Ranking antibody Fv variants against the PABC domain of Arabidopsis polyadenylate-binding protein 3

The starting design was an antibody Fv set against a mostly helical face of its target, the PABC domain of polyadenylate-binding protein 3 from Arabidopsis thaliana.

Target: PISKLTSSLASASPADRTRMLGEQLYPLVERHEPLHVAKVTGMLLEMDQAEILHLMESPEALKSKVSEALDVLRLSVD

Starting design: VH: QITLKESGPTLVKPTQTLTLTCTFSGFSLDDIDVQLSWIRQPPGKALEWLASILVHLITLYNPSLKSRLTVTKDTSKNQVVLTMTNMDPVDTATYYCARFNRDSPSYWGQGTLVTVSS VL: DIQMTQSPSSLSTSVGDRVTITCRASQDIYSLLAWYQQKPGKAPKLLIYDATSLQSGVASRFSGSGSGTDFTFTISSLQPEDVATYFCQQMLGGDITFGQGTKLEIK

Binder residues carry H: or L: for the heavy or light chain and are numbered sequentially along each, while target residues have no prefix. CDR-H2 covered much of the site, with H:Leu54 and H:Leu60 against Tyr26, H:His56 and H:Ile58 against Leu45, and H:Thr59 hydrogen-bonded to Glu23. H:Ile32 lay on Ala38 and Lys39. L:Tyr30, L:Leu92 and H:Arg102 gathered around Leu35 in a target loop, and L:Asp95 sat near the similarly charged Glu30.

All structures and effects came from comparing computed models, and none was measured. Each mutant was built on and compared with the reference, meaning the best design up to that point.

1. Introducing H:arginine 102 to glutamine raised the predicted affinity. Both residues at this CDR-H3 position hydrogen-bonded to the backbone of Leu35, so that bond needed no positive charge. L:Leu32 also came into contact with Leu35. A neutral side chain may have been easier to accommodate near Lys39. This mutant became the reference.

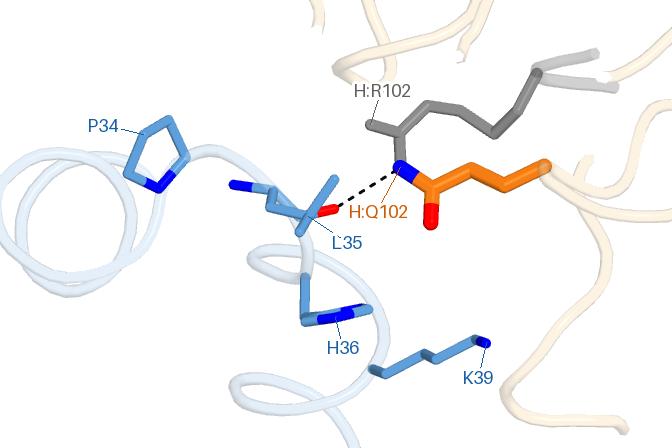
H:arginine 102 (gray) to glutamine (orange), with target Pro34, Leu35, His36 and Lys39 in blue. Each close-up shows one of several predicted models, with close polar atoms joined by dashes; the text follows the consensus of the predictions, so the two can differ.

2. With H:histidine 56 to leucine, binding was expected to fall far below the reference. The histidine had rested against Thr18 and Leu45, whereas the mutant could not be placed reliably on the target. Hydrophobicity alone was apparently no substitute for the flat, polar ring.

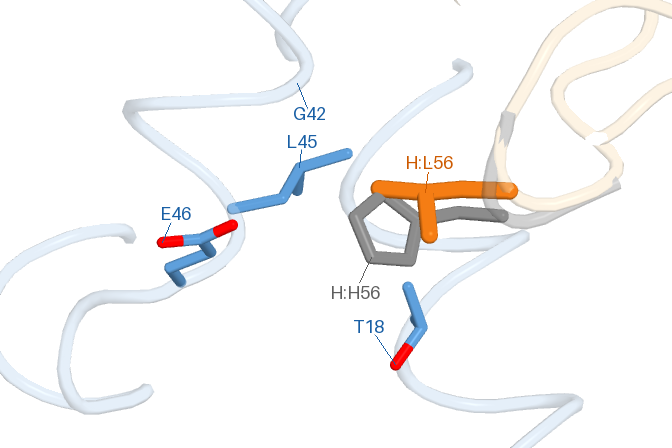
H:histidine 56 to leucine, with target Thr18, Gly42, Leu45 and Glu46.

3. Changing H:aspartate 33 to proline was predicted to lower binding. The aspartate in CDR-H1 had formed a salt bridge with Lys39, while proline only grazed Ala38. Losing the charge pair was the likeliest cause, although proline may also have constrained the loop.

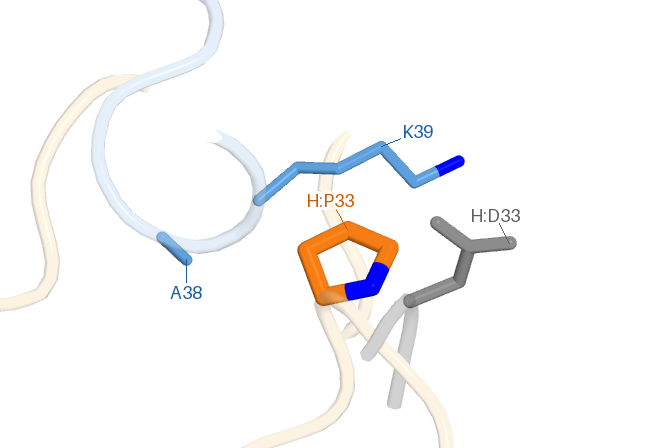
H:aspartate 33 to proline, beside target Ala38 and Lys39.

4. Introducing L:glycine 93 to arginine lowered the modelled affinity. Glycine in CDR-L3 had made only marginal contact with Tyr26, and arginine lay against Glu30 and formed a salt bridge with it. Those contacts looked favorable and did not explain the loss.

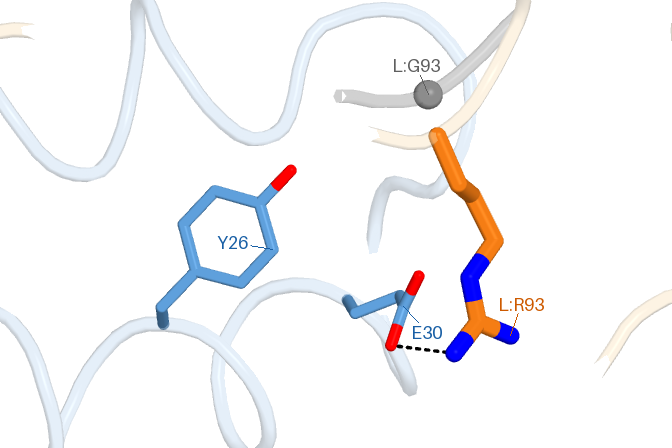
L:glycine 93 to arginine, near target Tyr26 and Glu30.

5. With H:isoleucine 32 to proline and H:histidine 56 to asparagine together, expected binding decreased. Proline kept the isoleucine's contact with Lys39 but not with Gly42, and asparagine traded packing against Thr18 and Leu45 for a hydrogen bond to the Gly42 backbone. H:Ile58 shifted from Glu23 to Thr41, H:Thr59 met Arg19 but lost its backbone bond to Glu23, and L:Leu32 left Leu35. This pair alone could not show which mutation was responsible.

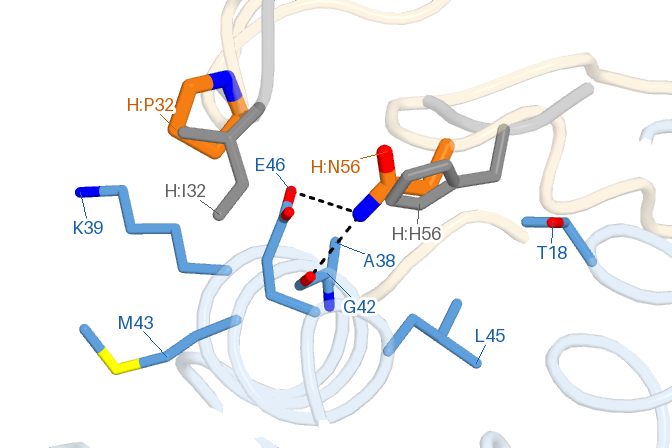
H:isoleucine 32 to proline and H:histidine 56 to asparagine, with target Thr18, Lys39, Gly42 and Leu45.

6. Mutating H:leucine 60 to serine was predicted to weaken binding greatly. Leucine had leaned on the Tyr26 ring, and with serine no dependable binding geometry emerged. A small polar group probably could not supply the nonpolar cover that suits an aromatic side chain.

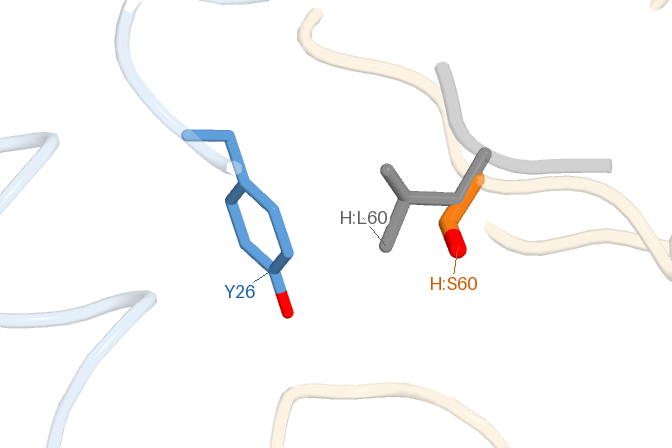
H:leucine 60 to serine, overlaid on the earlier design's pose beside target Tyr26.

7. Introducing H:histidine 56 to asparagine alone sharply lowered the predicted affinity. Where histidine had met Thr18 and Leu45, the mutant's placement was too uncertain to read. Asparagine can mimic some of histidine's hydrogen bonding, so the result suggested that the ring's size and shape mattered too.

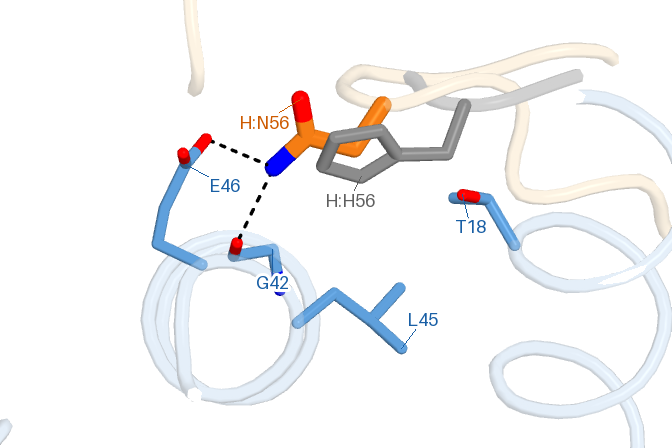
H:histidine 56 to asparagine, among target Thr18, Gly42, Leu45 and Glu46.

8. With H:histidine 56 to leucine plus H:glutamine 102 to serine, binding was expected to drop steeply. The pair removed both the ring against Thr18 and Leu45 and the amide bonded to the Leu35 backbone, and gave no trustworthy pose. The leucine had already done badly alone, so serine's own effect remained unclear.

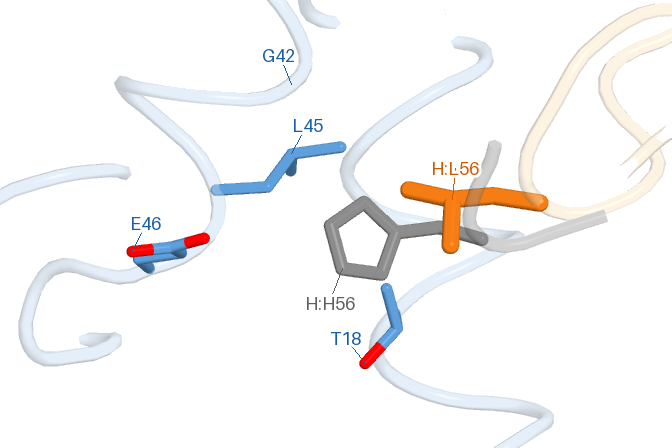
H:histidine 56 to leucine in the double mutant, with target Thr18, Gly42 and Leu45.

9. Shortening L:leucine 32 to valine was predicted to raise binding by a large margin. Leucine in CDR-L1 had pressed against Leu35, which valine only brushed. L:Gly94 lost its backbone hydrogen bond to Tyr26, but L:Asp95 no longer sat close to Glu30. The smaller residue may have let the light chain settle with less crowding and less charge repulsion. This mutant, which retained H:Gln102, became the reference.

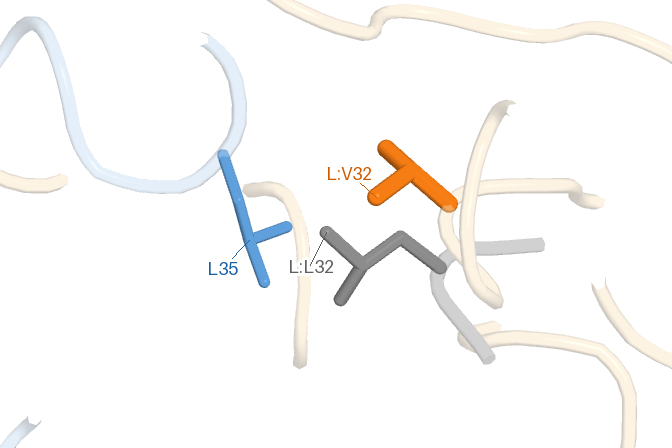
L:leucine 32 to valine, next to target Leu35.

10. Introducing H:histidine 56 to leucine with H:leucine 57 to aspartate greatly lowered the computed affinity. This time H:Leu56 kept the contacts with Thr18 and Leu45. Aspartate hardly reached Arg19, where H:Leu57 had packed, and H:Thr59 lost its backbone hydrogen bond to Glu23. Given the earlier results at H:56, the loss could not be pinned on aspartate.

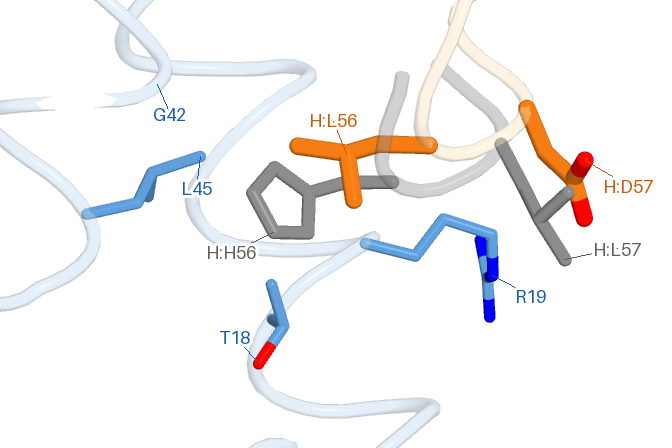
H:histidine 56 to leucine and H:leucine 57 to aspartate, with target Thr18, Arg19 and Leu45.

11. With L:leucine 92 to phenylalanine, expected binding fell well below the reference. Both side chains sat against Pro34 and Leu35, so the contacts offered no explanation. Possibly the larger, rigid ring fitted this target loop less well than branched leucine did.

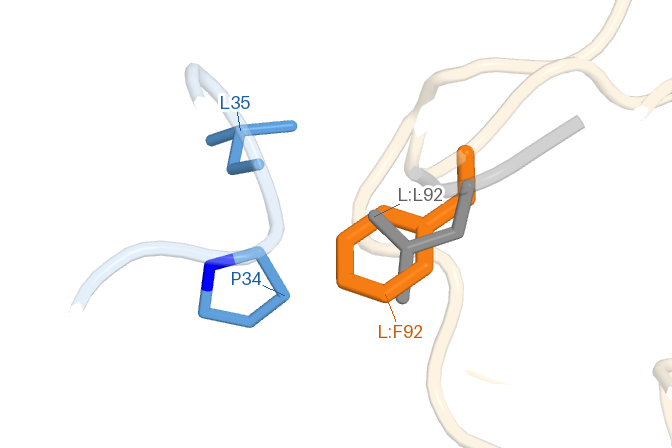
L:leucine 92 to phenylalanine, beside target Pro34 and Leu35.

12. Changing L:glycine 93 to arginine, now alongside L:Val32, was predicted to lower binding severely. The backbone hydrogen bond to Tyr26 survived, and arginine added packing against Glu30, Pro34 and Val37 as well as a salt bridge to Glu30. Extra contacts again failed to help, perhaps because the loop depended on glycine's small size or backbone freedom.

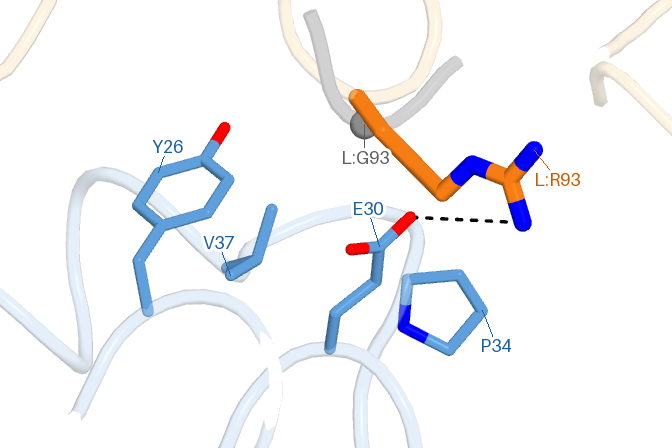
L:glycine 93 to arginine, with target Tyr26, Glu30, Pro34 and Val37.

13. Introducing H:threonine 59 to tyrosine cut the modelled affinity sharply. Threonine had hydrogen-bonded to Glu23 through both backbone and side chain, and tyrosine gave up those bonds to lie against Arg19. H:His56 lost Thr18 and Leu45 to H:Leu57, while H:Ile58 reached Thr41. The bulky ring seemed to cost a polar anchor and to shift CDR-H2 as well.

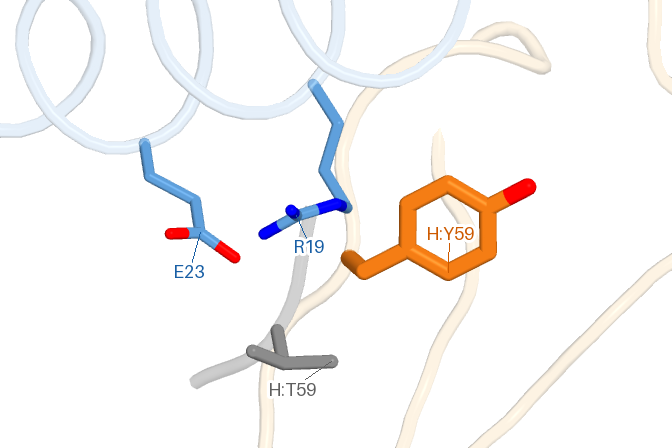
H:threonine 59 to tyrosine, near target Arg19 and Glu23.

14. With L:tyrosine 30 to isoleucine, binding was expected to stay about level with the reference. Isoleucine met Leu35 as tyrosine had, and L:Gly93 gained a backbone-to-backbone hydrogen bond with Pro34. The aromatic ring and its hydroxyl appeared dispensable, but with no clear gain the reference kept tyrosine.

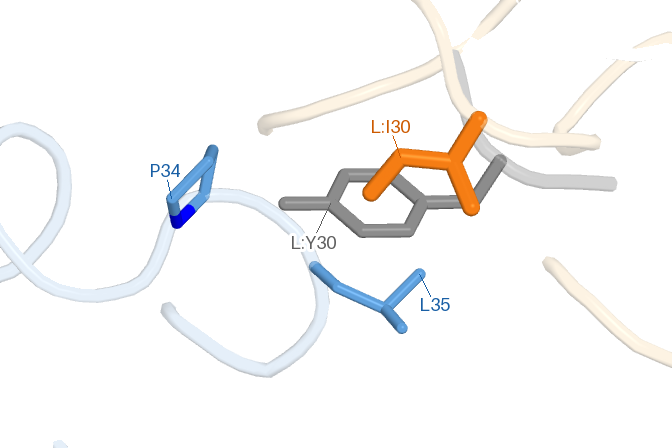
L:tyrosine 30 to isoleucine, beside target Pro34 and Leu35.

15. Combining H:isoleucine 32 to proline with H:leucine 57 to glutamate was predicted to raise binding. Proline stayed against Lys39 and gave up Gly42, while glutamate lay along Arg19 as leucine had. Proline might have stiffened CDR-H1, or glutamate might have suited the nearby positive charge, though no salt bridge appeared. Neither could be credited alone, and both went into the new reference.

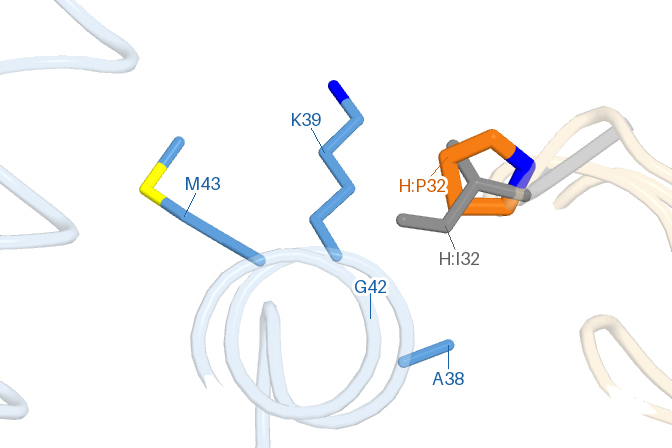
H:isoleucine 32 to proline in the double mutant, with target Ala38, Lys39, Gly42 and Met43.

16. Introducing H:leucine 54 to isoleucine with L:leucine 92 to phenylalanine lowered the predicted affinity. Isoleucine kept the Tyr26 contact and added Ala38, but H:Ile58 came away from Tyr26. Phenylalanine again occupied leucine's place on Pro34 and Leu35. It had been costly alone in an earlier reference, so isoleucine was not necessarily harmful.

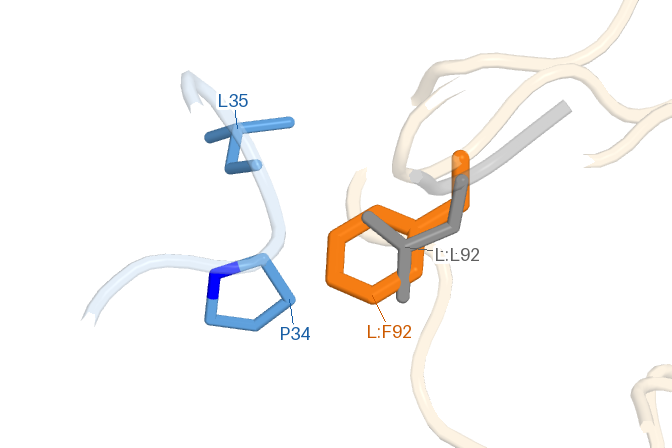
L:leucine 92 to phenylalanine in the double mutant, with target Pro34 and Leu35.

17. With H:glutamate 57 to serine, expected binding remained roughly level. Serine still contacted Arg19, which suggested that neither a negative charge nor a long side chain was essential here. The reference kept glutamate.

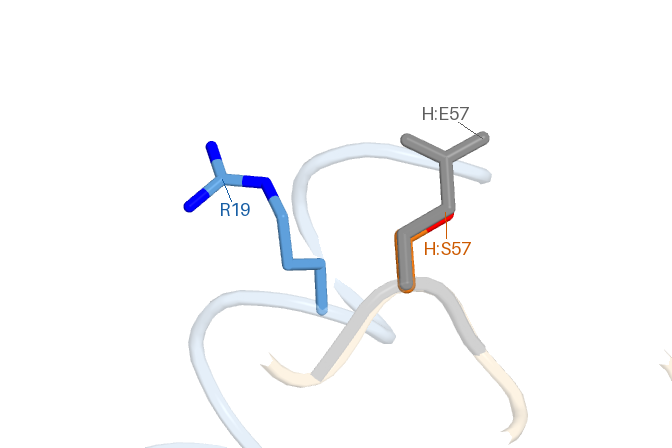
H:glutamate 57 to serine, next to target Arg19.

18. Changing L:tyrosine 30 to methionine was predicted to leave binding essentially intact. Methionine took over the contact with Leu35, consistent with a position that mainly supplied nonpolar surface. The mutation was not carried forward.

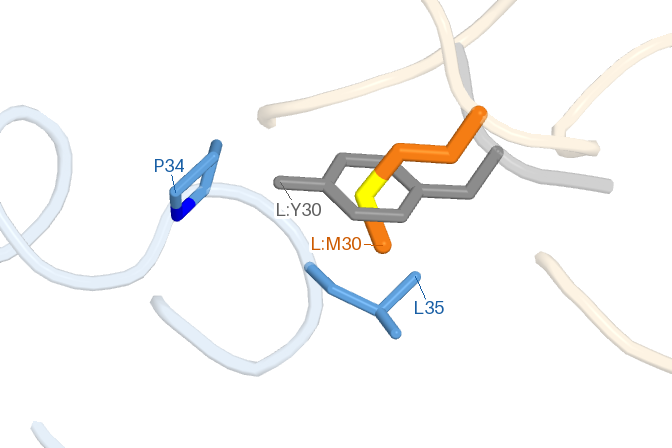
L:tyrosine 30 to methionine, near target Pro34 and Leu35.

The best design overall was mutant 15, which carried H:isoleucine 32 to proline, H:leucine 57 to glutamate, H:arginine 102 to glutamine and L:leucine 32 to valine. Its predicted binding was far better than that of the starting design, and its interface was modelled with confidence.

Final design: VH: QITLKESGPTLVKPTQTLTLTCTFSGFSLDDPDVQLSWIRQPPGKALEWLASILVHEITLYNPSLKSRLTVTKDTSKNQVVLTMTNMDPVDTATYYCARFNQDSPSYWGQGTLVTVSS VL: DIQMTQSPSSLSTSVGDRVTITCRASQDIYSVLAWYQQKPGKAPKLLIYDATSLQSGVASRFSGSGSGTDFTFTISSLQPEDVATYFCQQMLGGDITFGQGTKLEIK

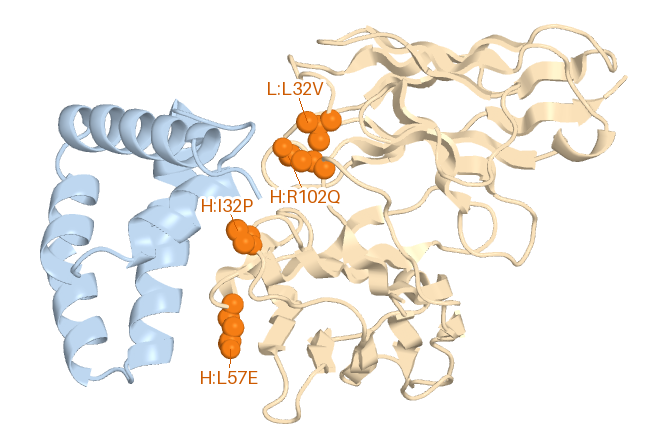
The whole final complex, with the target pale blue, the binder pale orange and side chains that differ from the start as orange spheres.

On the target's helices, the predictions favored a largely preserved CDR-H2. That meant aliphatic side chains at H:54, H:58 and H:60 around Tyr26, histidine at H:56 against Thr18 and Leu45, and threonine at H:59 hydrogen-bonded to Glu23. In CDR-H1 they favored an aspartate at H:33 paired with Lys39. Proline at H:32 was favored in combination with glutamate at H:57, where serine then served about equally well.

Around the Pro34 and Leu35 loop, the predictions favored modest size: valine over leucine at L:32, leucine over phenylalanine at L:92, and glycine at L:93, whose backbone bonded to Tyr26 and Pro34. A neutral glutamine at H:102 suited the Leu35 backbone, and L:30 accepted tyrosine, isoleucine or methionine. The changes to avoid, according to the models, were leucine or asparagine at H:56, serine at H:60, proline at H:33, and added bulk at H:59, L:92 or L:93, even where the larger side chain offered a new salt bridge.